# Side-chain changes in a minibinder against a DUF2299 protein

The target was a DUF2299 domain-containing protein from Archaeoglobales.

Target sequence: MKDVVKSWLVEEGILKAEVPDENAEWHFLVEFPPNSKQMCDVIKLKHKDIVLVVSGIVLSDDHYKALHSLPEEKKRALIHRWKIDLLFRNAEFRMIPDAENVKQIEFQVPLYLEELTKSELMKALREVFKCKLYIIWSVNYEFEKRKDLDAMYL

Starting minibinder: MKSFAKRMTKEEYEKVLDKLSKIRSKKKQAINVSAIPDGDDDSYYVYIYAEKNDDGDILKELE

Predicted structure:
């Protein structure tokens, strides 16, 4: 299985590294899309017949402060919107440390070995990337006006 | 590419996130982070990747 998955990642030109990881049978670092500097982990868990596709988004300190400085009603509405929109995606998500104090959103797609194909792996990579883009675009949209004011104020 | 893979508690990871968030604001550096929960232990398996020739000390600050 390891050699097959590695060959798929090499064929697509997205394999960046094999990662030493005491909690994995094997672990690949993937750059998806190619040349994007967007990294994703592809991990075979030791105790489960699952390959996990994982990536996340960490808010910069500026974005964190901007989000958590919104009036409470606006902050709750935005976080709720994220939860609702992500609910209908195929990736699982987790807000860290929690929704009210969110600083990171982590995305995961579990792939069961019985059903693992190159097609399913590539779909999972794309799904995680799209979930990341959703948050990036939402954050940029919400705080674009504040960035413009900061850029004009030097 | 420099990498960091370590299991840590939720409290330890929240401190790491705070440091990474400030580094990203200051340097606009591409830093990639993944965290996988460790079931009932309230811990994470944390993976951090930074470009080489970045500030060299980023991953050391997390130790």
């Amino acid at each position: 299985m390891k050699d097959v998955v590695k060959s798929w990642l090499v064929e697509e030109g997205i394999l960046k590294a094999e990662v030493p990881d005491e909690n994995a049978e094997w672990h690949f670092l993937v750059e998806f899309p190619p040349n994007s500097k967007q990294m994703c982990d592809v991990i075979k868990l030791k105790h489960k017949d699952i390959v996990l596709v994982v990536s996340g988004i960490v808010l910069s300190d500026d974005h964190y402060k901007a989000l958590h400085s919104l009036p409470e009603e606006k902050k709750r509405a935005l976080i709720h919107r994220w939860k609702i929109d992500l609910l209908f995606r195929n990736a699982e998500f987790r807000m860290i440390p929690d929704a009210e104090n969110v600083k990171q959103i982590e995305f995961q797609v579990p792939l069961y070995l019985e059903e693992l194909t190159k097609s399913e792996l590539m779909k999972a990579l794309r799904e995680v990337f799209k979930c990341k883009l959703y948050i990036i675009w939402s954050v940029n949209y919400e705080f674009e006006k504040r960035k413009d004011l900061d850029a004009m104020y030097l | 590419m420099k990498s960091f893979a370590k299991r840590m508690t939720k409290e330890e990871y929240e401190k790491v996130l705070d440091k990474l968030s400030k580094i990203r604001s200051k340097k606009k550096q591409a830093i990639n982070v993944s965290a996988i929960p460790d079931g009932d232990d309230d811990s994470y398996y944390v993976y951090i990747y930074a470009e080489k020739n970045d500030d060299g000390d980023i991953l050391k600050e997390l130790e």

Every verdict on binding below was computed from predicted structures, so neither structures nor outcomes were measured.

## The helix beside target V58 to D61, and the third strand

The first candidate was S21R+Y49V. In the binder's helix, S21 hydrogen-bonded to the backbone of target L59 and D61 and touched K103. On the third strand, Y49 lay against target V19 and L29 and hydrogen-bonded to H27 and D41. Predicted binding was essentially unchanged, and the starting design remained the incumbent. R21 formed a salt bridge with target D61, while V49 kept only target L29. A gain at one site may have offset a loss at the other.

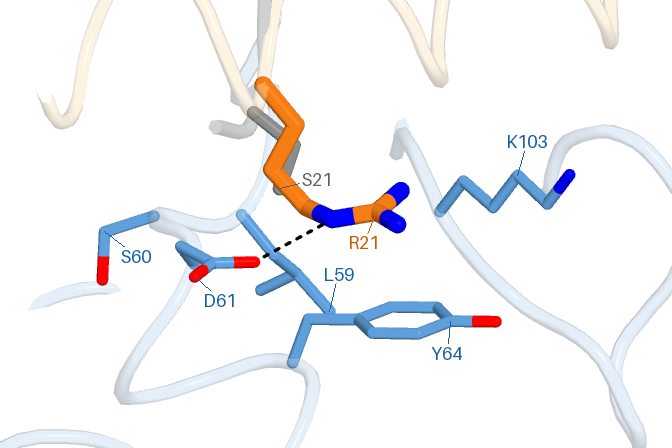
S21R beside target L59, S60, D61, Y64 and K103, with the old side chain gray, the new one orange and target residues blue. These views use one predicted model apiece and draw its polar contacts as dashes; some don't hold up in repeat predictions, and the text doesn't count them.

A5V+S21G changed the same serine along with A5, a first-strand residue that grazed target P20. This candidate was a better predicted binder and became the incumbent. G21 kept the backbone hydrogen bond to target D61, V5 brushed target V19 and P20, and binder L17 reached target K103. Removing the serine side chain may have let the helix settle, though neither change was tested alone.

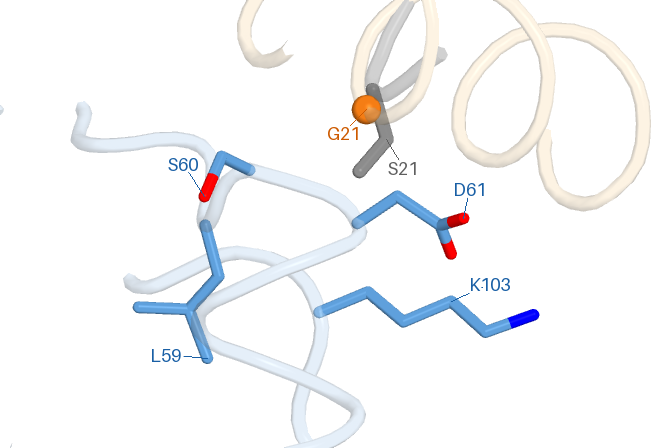
S21G with target L59, S60, D61 and K103.

R24M replaced a helix arginine that, in the incumbent, rested against target S60. Predicted affinity increased, and the change was kept. M24 touched both V58 and S60 of the target, although binder D18 lost a salt bridge to target K103. A flexible, uncharged side chain probably suited the hydrophobic valine better than arginine had.

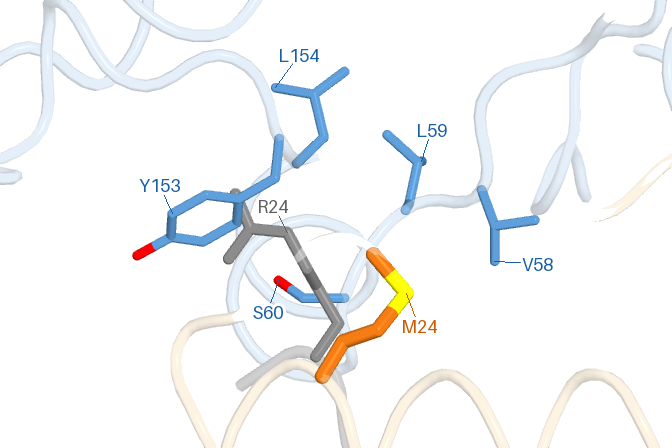
R24M among target V58, L59, S60, Y153 and L154.

Y49F removed the hydroxyl through which binder Y49 bonded to target H27 and D41. Predicted binding was weaker, so tyrosine stayed. F49 touched target L29 and M39 but had neither the hydrogen bonds nor the V19 contact. Those losses offer a likely explanation, with a caveat: valine had also lost them and was tolerated alongside S21R. Either that arginine compensated, or a bare ring fitted this partly polar site less well than a small side chain.

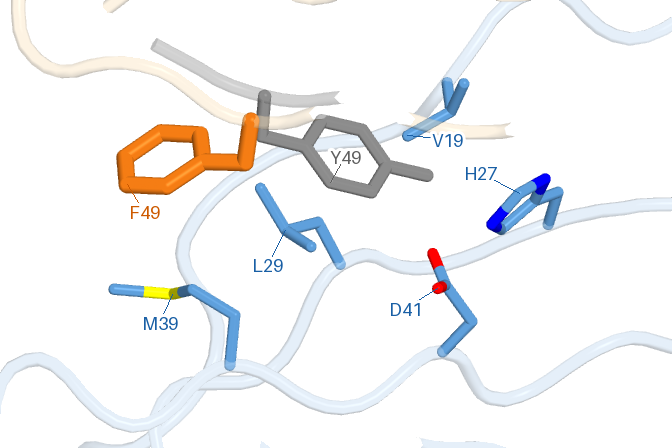
Y49F with target V19, H27, L29, M39 and D41.

## The loops, second strand and helix face

A30I enlarged a binder loop residue that sat against target Y153. The change was predicted to be helpful and was carried forward. I30 reached target K37 as well as Y153. Nearby, binder V33 gained a backbone hydrogen bond with target G56, and binder S34 bonded to the backbone of target V54. The larger hydrophobic side chain may have anchored the loop and helped align the following strand.

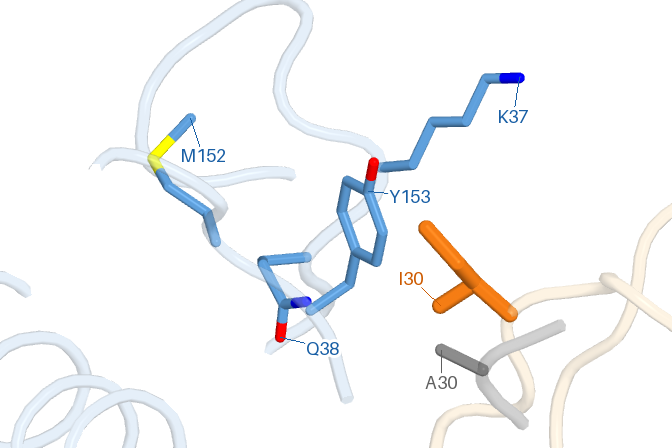
A30I near target K37, Q38, M152 and Y153.

E14N+M24T altered two helix residues: E14, only marginally in contact with target P97, and M24, which covered target V58 and S60. The result was a poorer predicted binder and was dropped. N14 hydrogen-bonded to target K103, while T24 touched target S60 but no longer V58. Threonine was plausibly too short, although a cost from N14 could not be excluded.

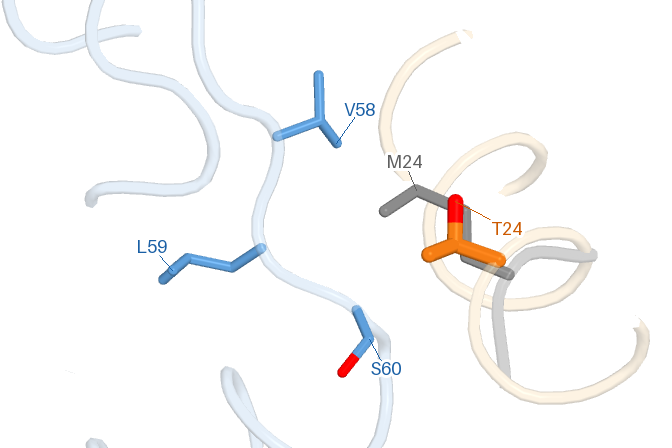
M24T beside target V58, L59 and S60.

A35S added a hydroxyl to a second-strand residue whose backbone bonded to target E106. It was predicted to be harmless, with no advantage over the incumbent. S35 kept that bond and added one to target R94, but binder I36 lost contact with target V54, and binder Y44 with target I96. The polar gain may have been cancelled by looser packing.

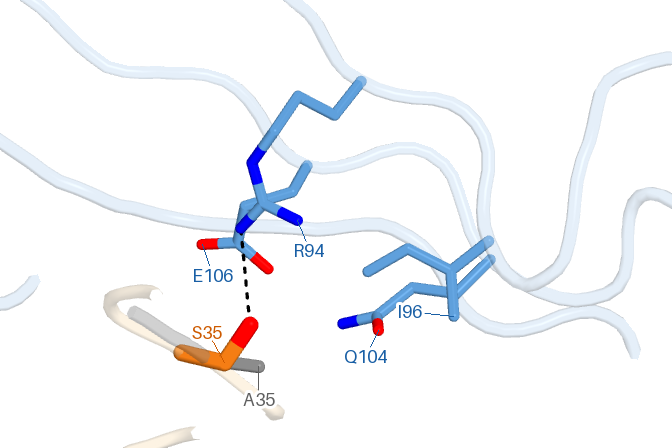
A35S with target R94, I96, Q104 and E106.

G21S+D38Y restored serine where the glycine backbone bonded to target D61, and replaced an aspartate that had no consistent partner on the target. Predicted affinity decreased, and neither change was kept. S21 touched target S60 and D61, and Y38 reached target N23, but the second strand lost its bonds to the backbone of target V54 and G56. This agreed with a preference for glycine over serine at position 21, though again a second change clouded the comparison.

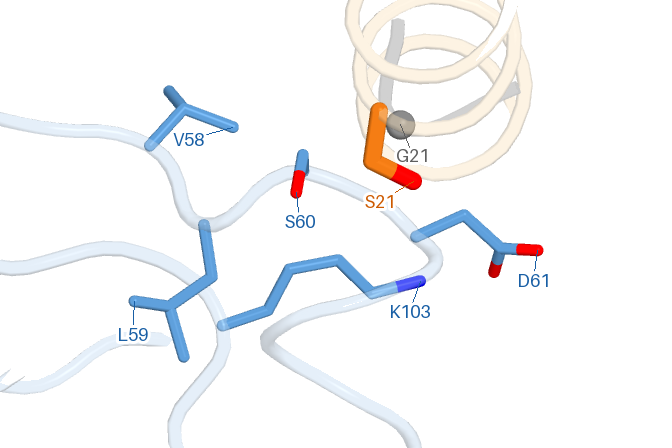
G21S among target V58, L59, S60, D61 and K103.

E14A trimmed the glutamate that skimmed target P97. Predicted binding hardly moved, and the incumbent stood. A14 made no lasting contact, suggesting that the glutamate had contributed little.

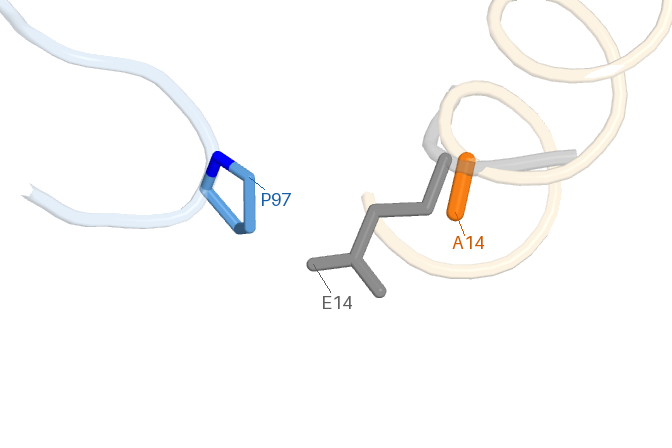
E14A near target P97.

L20V shortened a helix leucine that did not reliably meet the target. It was predicted to be tolerated but was not adopted. V20 just reached target V58, and contacts elsewhere shifted both ways: binder K28 gained a salt bridge to target D62, for example, while binder S34 lost its bond to target V54. These shifts apparently balanced out.

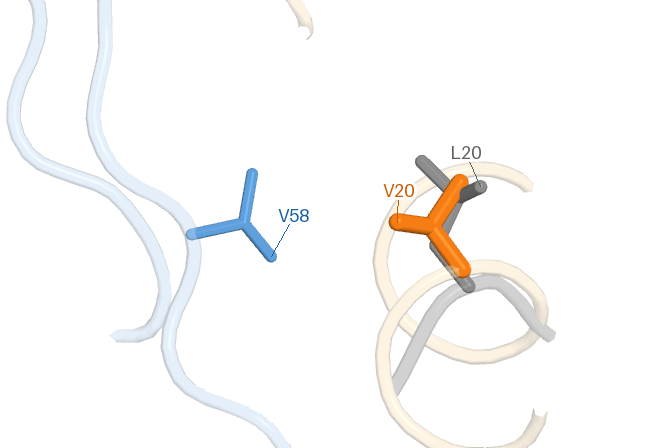
L20V near target V58.

D40E lengthened an acidic loop residue with no regular target contact. Predicted affinity stayed level, so aspartate remained. E40 found no partner either, as one might expect of a conservative change away from the interface.

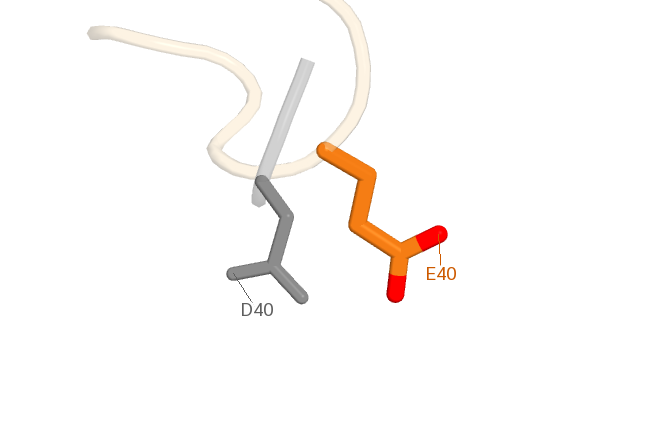
D40E, with no target residue close enough to be drawn.

M24W put a large aromatic group in place of the methionine lying on target V58 and S60. This was predicted to be severely damaging and was rejected. W24 touched target S60 and L154 but not V58, and binder S34 lost its bond to the target V54 backbone. Arginine, threonine and tryptophan all lacked methionine's packing against that V58 side chain, suggesting that the site favored a slender, flexible hydrophobic residue over sheer bulk.

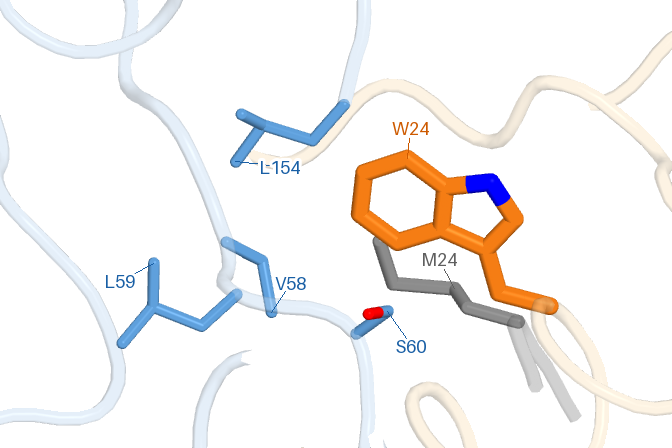
M24W with target V58, L59, S60 and L154.

## The sheet facing target V19 and K37

K2E+S3M changed two first-strand residues, neither of which had a persistent target contact. Predicted binding was stronger, and both entered the incumbent. M3 settled against target V19, and binder Y49 regained its own contact with that valine, lost when A30I came in. E2 still had no partner. An extended hydrophobic patch was the visible explanation, but the charge reversal could also have contributed.

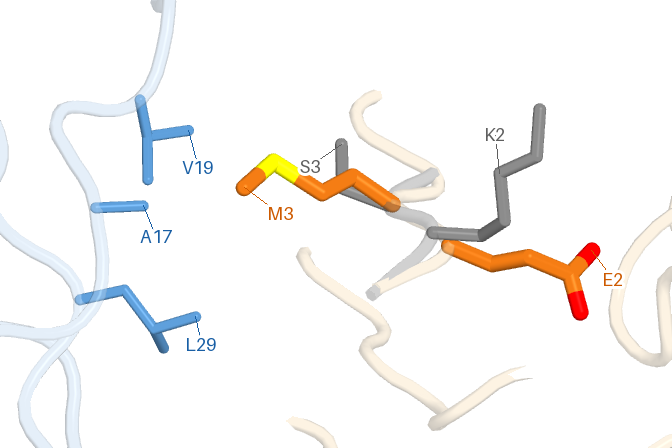
S3M and K2E with target A17, V19 and L29.

N32W+E51W replaced N32, which hydrogen-bonded to the backbone of target K37 and M39, and E51, which formed a salt bridge with target K37. The pair was predicted to be harmful and was discarded. W32 kept the bond to target K37 and reached Y153, while W51 lay against target K16 and K37. However, the bond to target M39 and the salt bridge disappeared, as did the backbone pairing of binder V33 with target G56. The added surface probably could not repay those specific polar interactions.

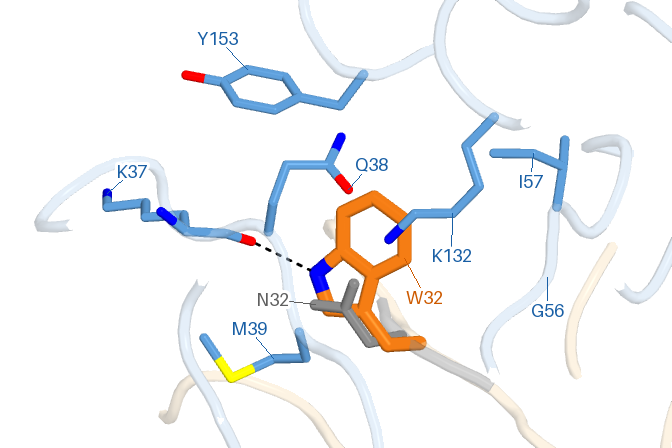
N32W among target K37, Q38, M39, G56, I57, K132 and Y153.

## The patch around target I96 and the neighboring strands

In K22R+Y44D, the old helix lysine only grazed target D61, whereas the third-strand tyrosine rested on target I96. This candidate was a far poorer predicted binder, and the incumbent was retained. R22 touched target D61, and D44 formed a salt bridge with target R94. Meanwhile, binder Y13 lost target I96, and binder L17 lost target V58 and Q104. Replacing an aromatic ring with a charge probably disrupted a hydrophobic cluster, though Y44D was not tested alone.

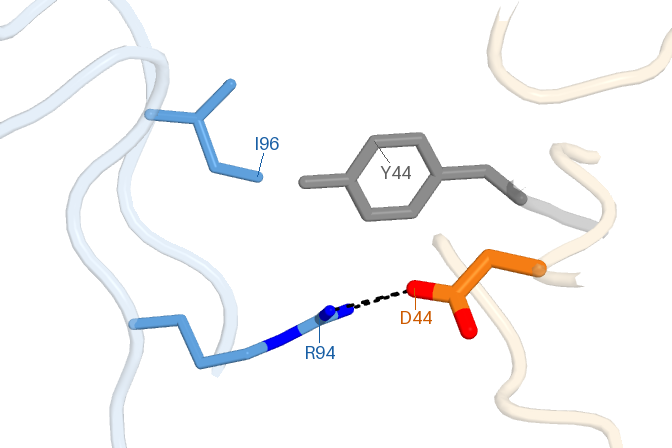
Y44D beside target R94 and I96.

L17F+Y45F changed the leucine that contacted target V58, K103 and Q104, together with the tyrosine lying against target N23. Predicted affinity decreased, so both were left behind. F45 preserved the tyrosine's contact. F17 kept the leucine's partners and added target I96, which binder Y13 then lost. The larger ring may have displaced its neighbor, although the missing hydroxyl at position 45 could also have mattered.

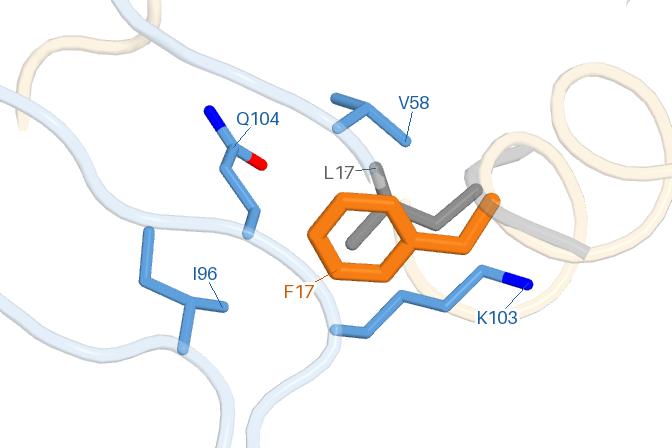
L17F with target V58, I96, K103 and Q104.

A35S+Y45W revisited the alanine whose backbone bonded to target E106 and the tyrosine on target N23. Predicted binding was comparable to that of the incumbent, which stayed. The S35 side chain bonded to target E106, and W45 extended to target E22. As with A35S alone, binder I36 and Y44 lost target V54 and I96, respectively, so new contacts again seemed to be traded for old ones.

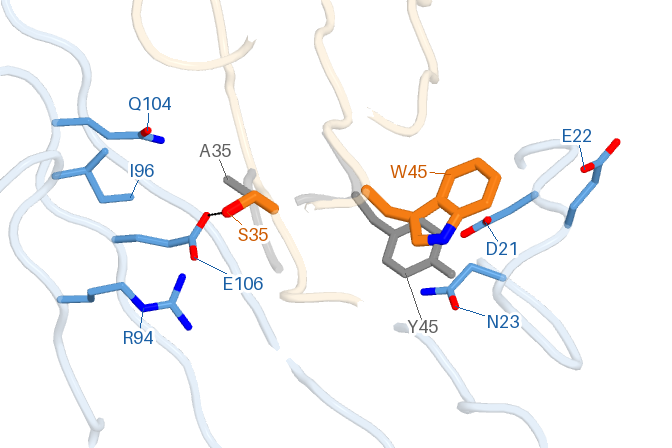
A35S and Y45W with target D21, E22, N23, R94, I96, Q104 and E106.

S34H enlarged the second-strand serine that hydrogen-bonded to target D41 and the backbone of target V54. Weaker predicted binding followed, and serine was retained. H34 made extensive contacts, including hydrogen bonds to target M39, D41 and S55, yet the bond to target V54 and the pairing of binder V33 with target G56 were lost. The ring probably needed more room than the closely paired strands allowed.

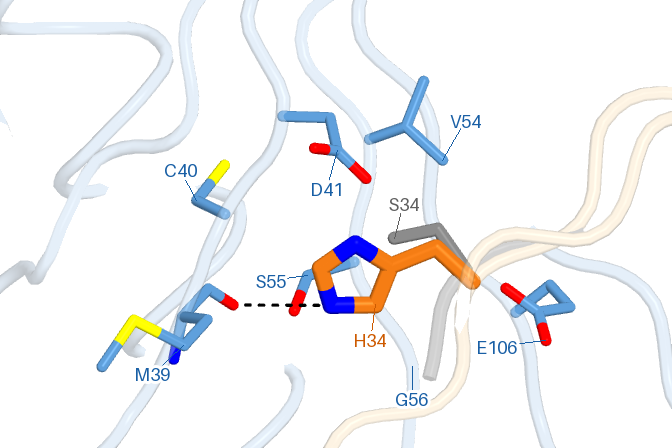
S34H among target M39, C40, D41, V54, S55, G56 and E106.

A50T changed a third-strand alanine that had no stable contact with the target. It was predicted to be harmless but offered no gain, and alanine stayed. T50 also remained out of contact, presumably because side chains alternate along a strand and this one pointed opposite to binder Y49.

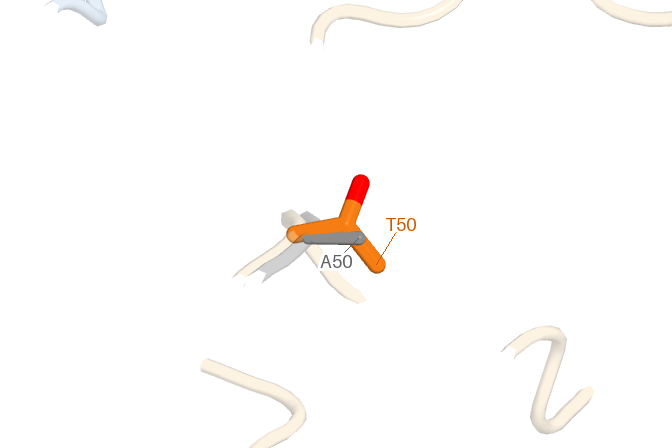
A50T, with no target residue near enough to be shown.

## The interface as a whole

The best design carried K2E+S3M+A5V+S21G+R24M+A30I. It was a far better predicted binder than the start, and its interface was modelled with confidence.

Final sequence: MEMFVKRMTKEEYEKVLDKLGKIMSKKKQIINVSAIPDGDDDSYYVYIYAEKNDDGDILKELE

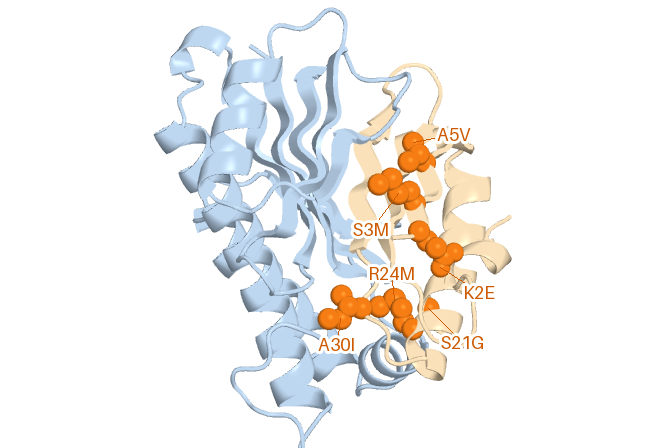
The final complex, with the target pale blue, the binder pale orange and side chains that differ from the start as orange spheres.

On the binder's helix, the predictions favored methionine at 24 against target V58 and S60, and probably glycine at 21 beside target D61. Binder Y13, L17 and Y44 covered the surface formed by target V58, I96 and Q104, and appeared best left intact. Toward the edges, hydrophobic side chains were favored: isoleucine at 30 against target K37 and Y153, and probably methionine at 3 against target V19.

In the binder's sheet, the predictions favored well-placed polar groups: a small serine at 34 for target D41 and the V54 backbone, tyrosine over phenylalanine at 49 for target H27 and D41, and, judged as a pair, N32 and E51 around target K37. They argued against tryptophan at 24 and histidine at 34 and, less directly, against aspartate at 44 or larger rings at 17, 32 and 51. Extra contacts generally brought no predicted benefit when they cost the binder its backbone pairing with target G56 or its packing against target V58 and I96.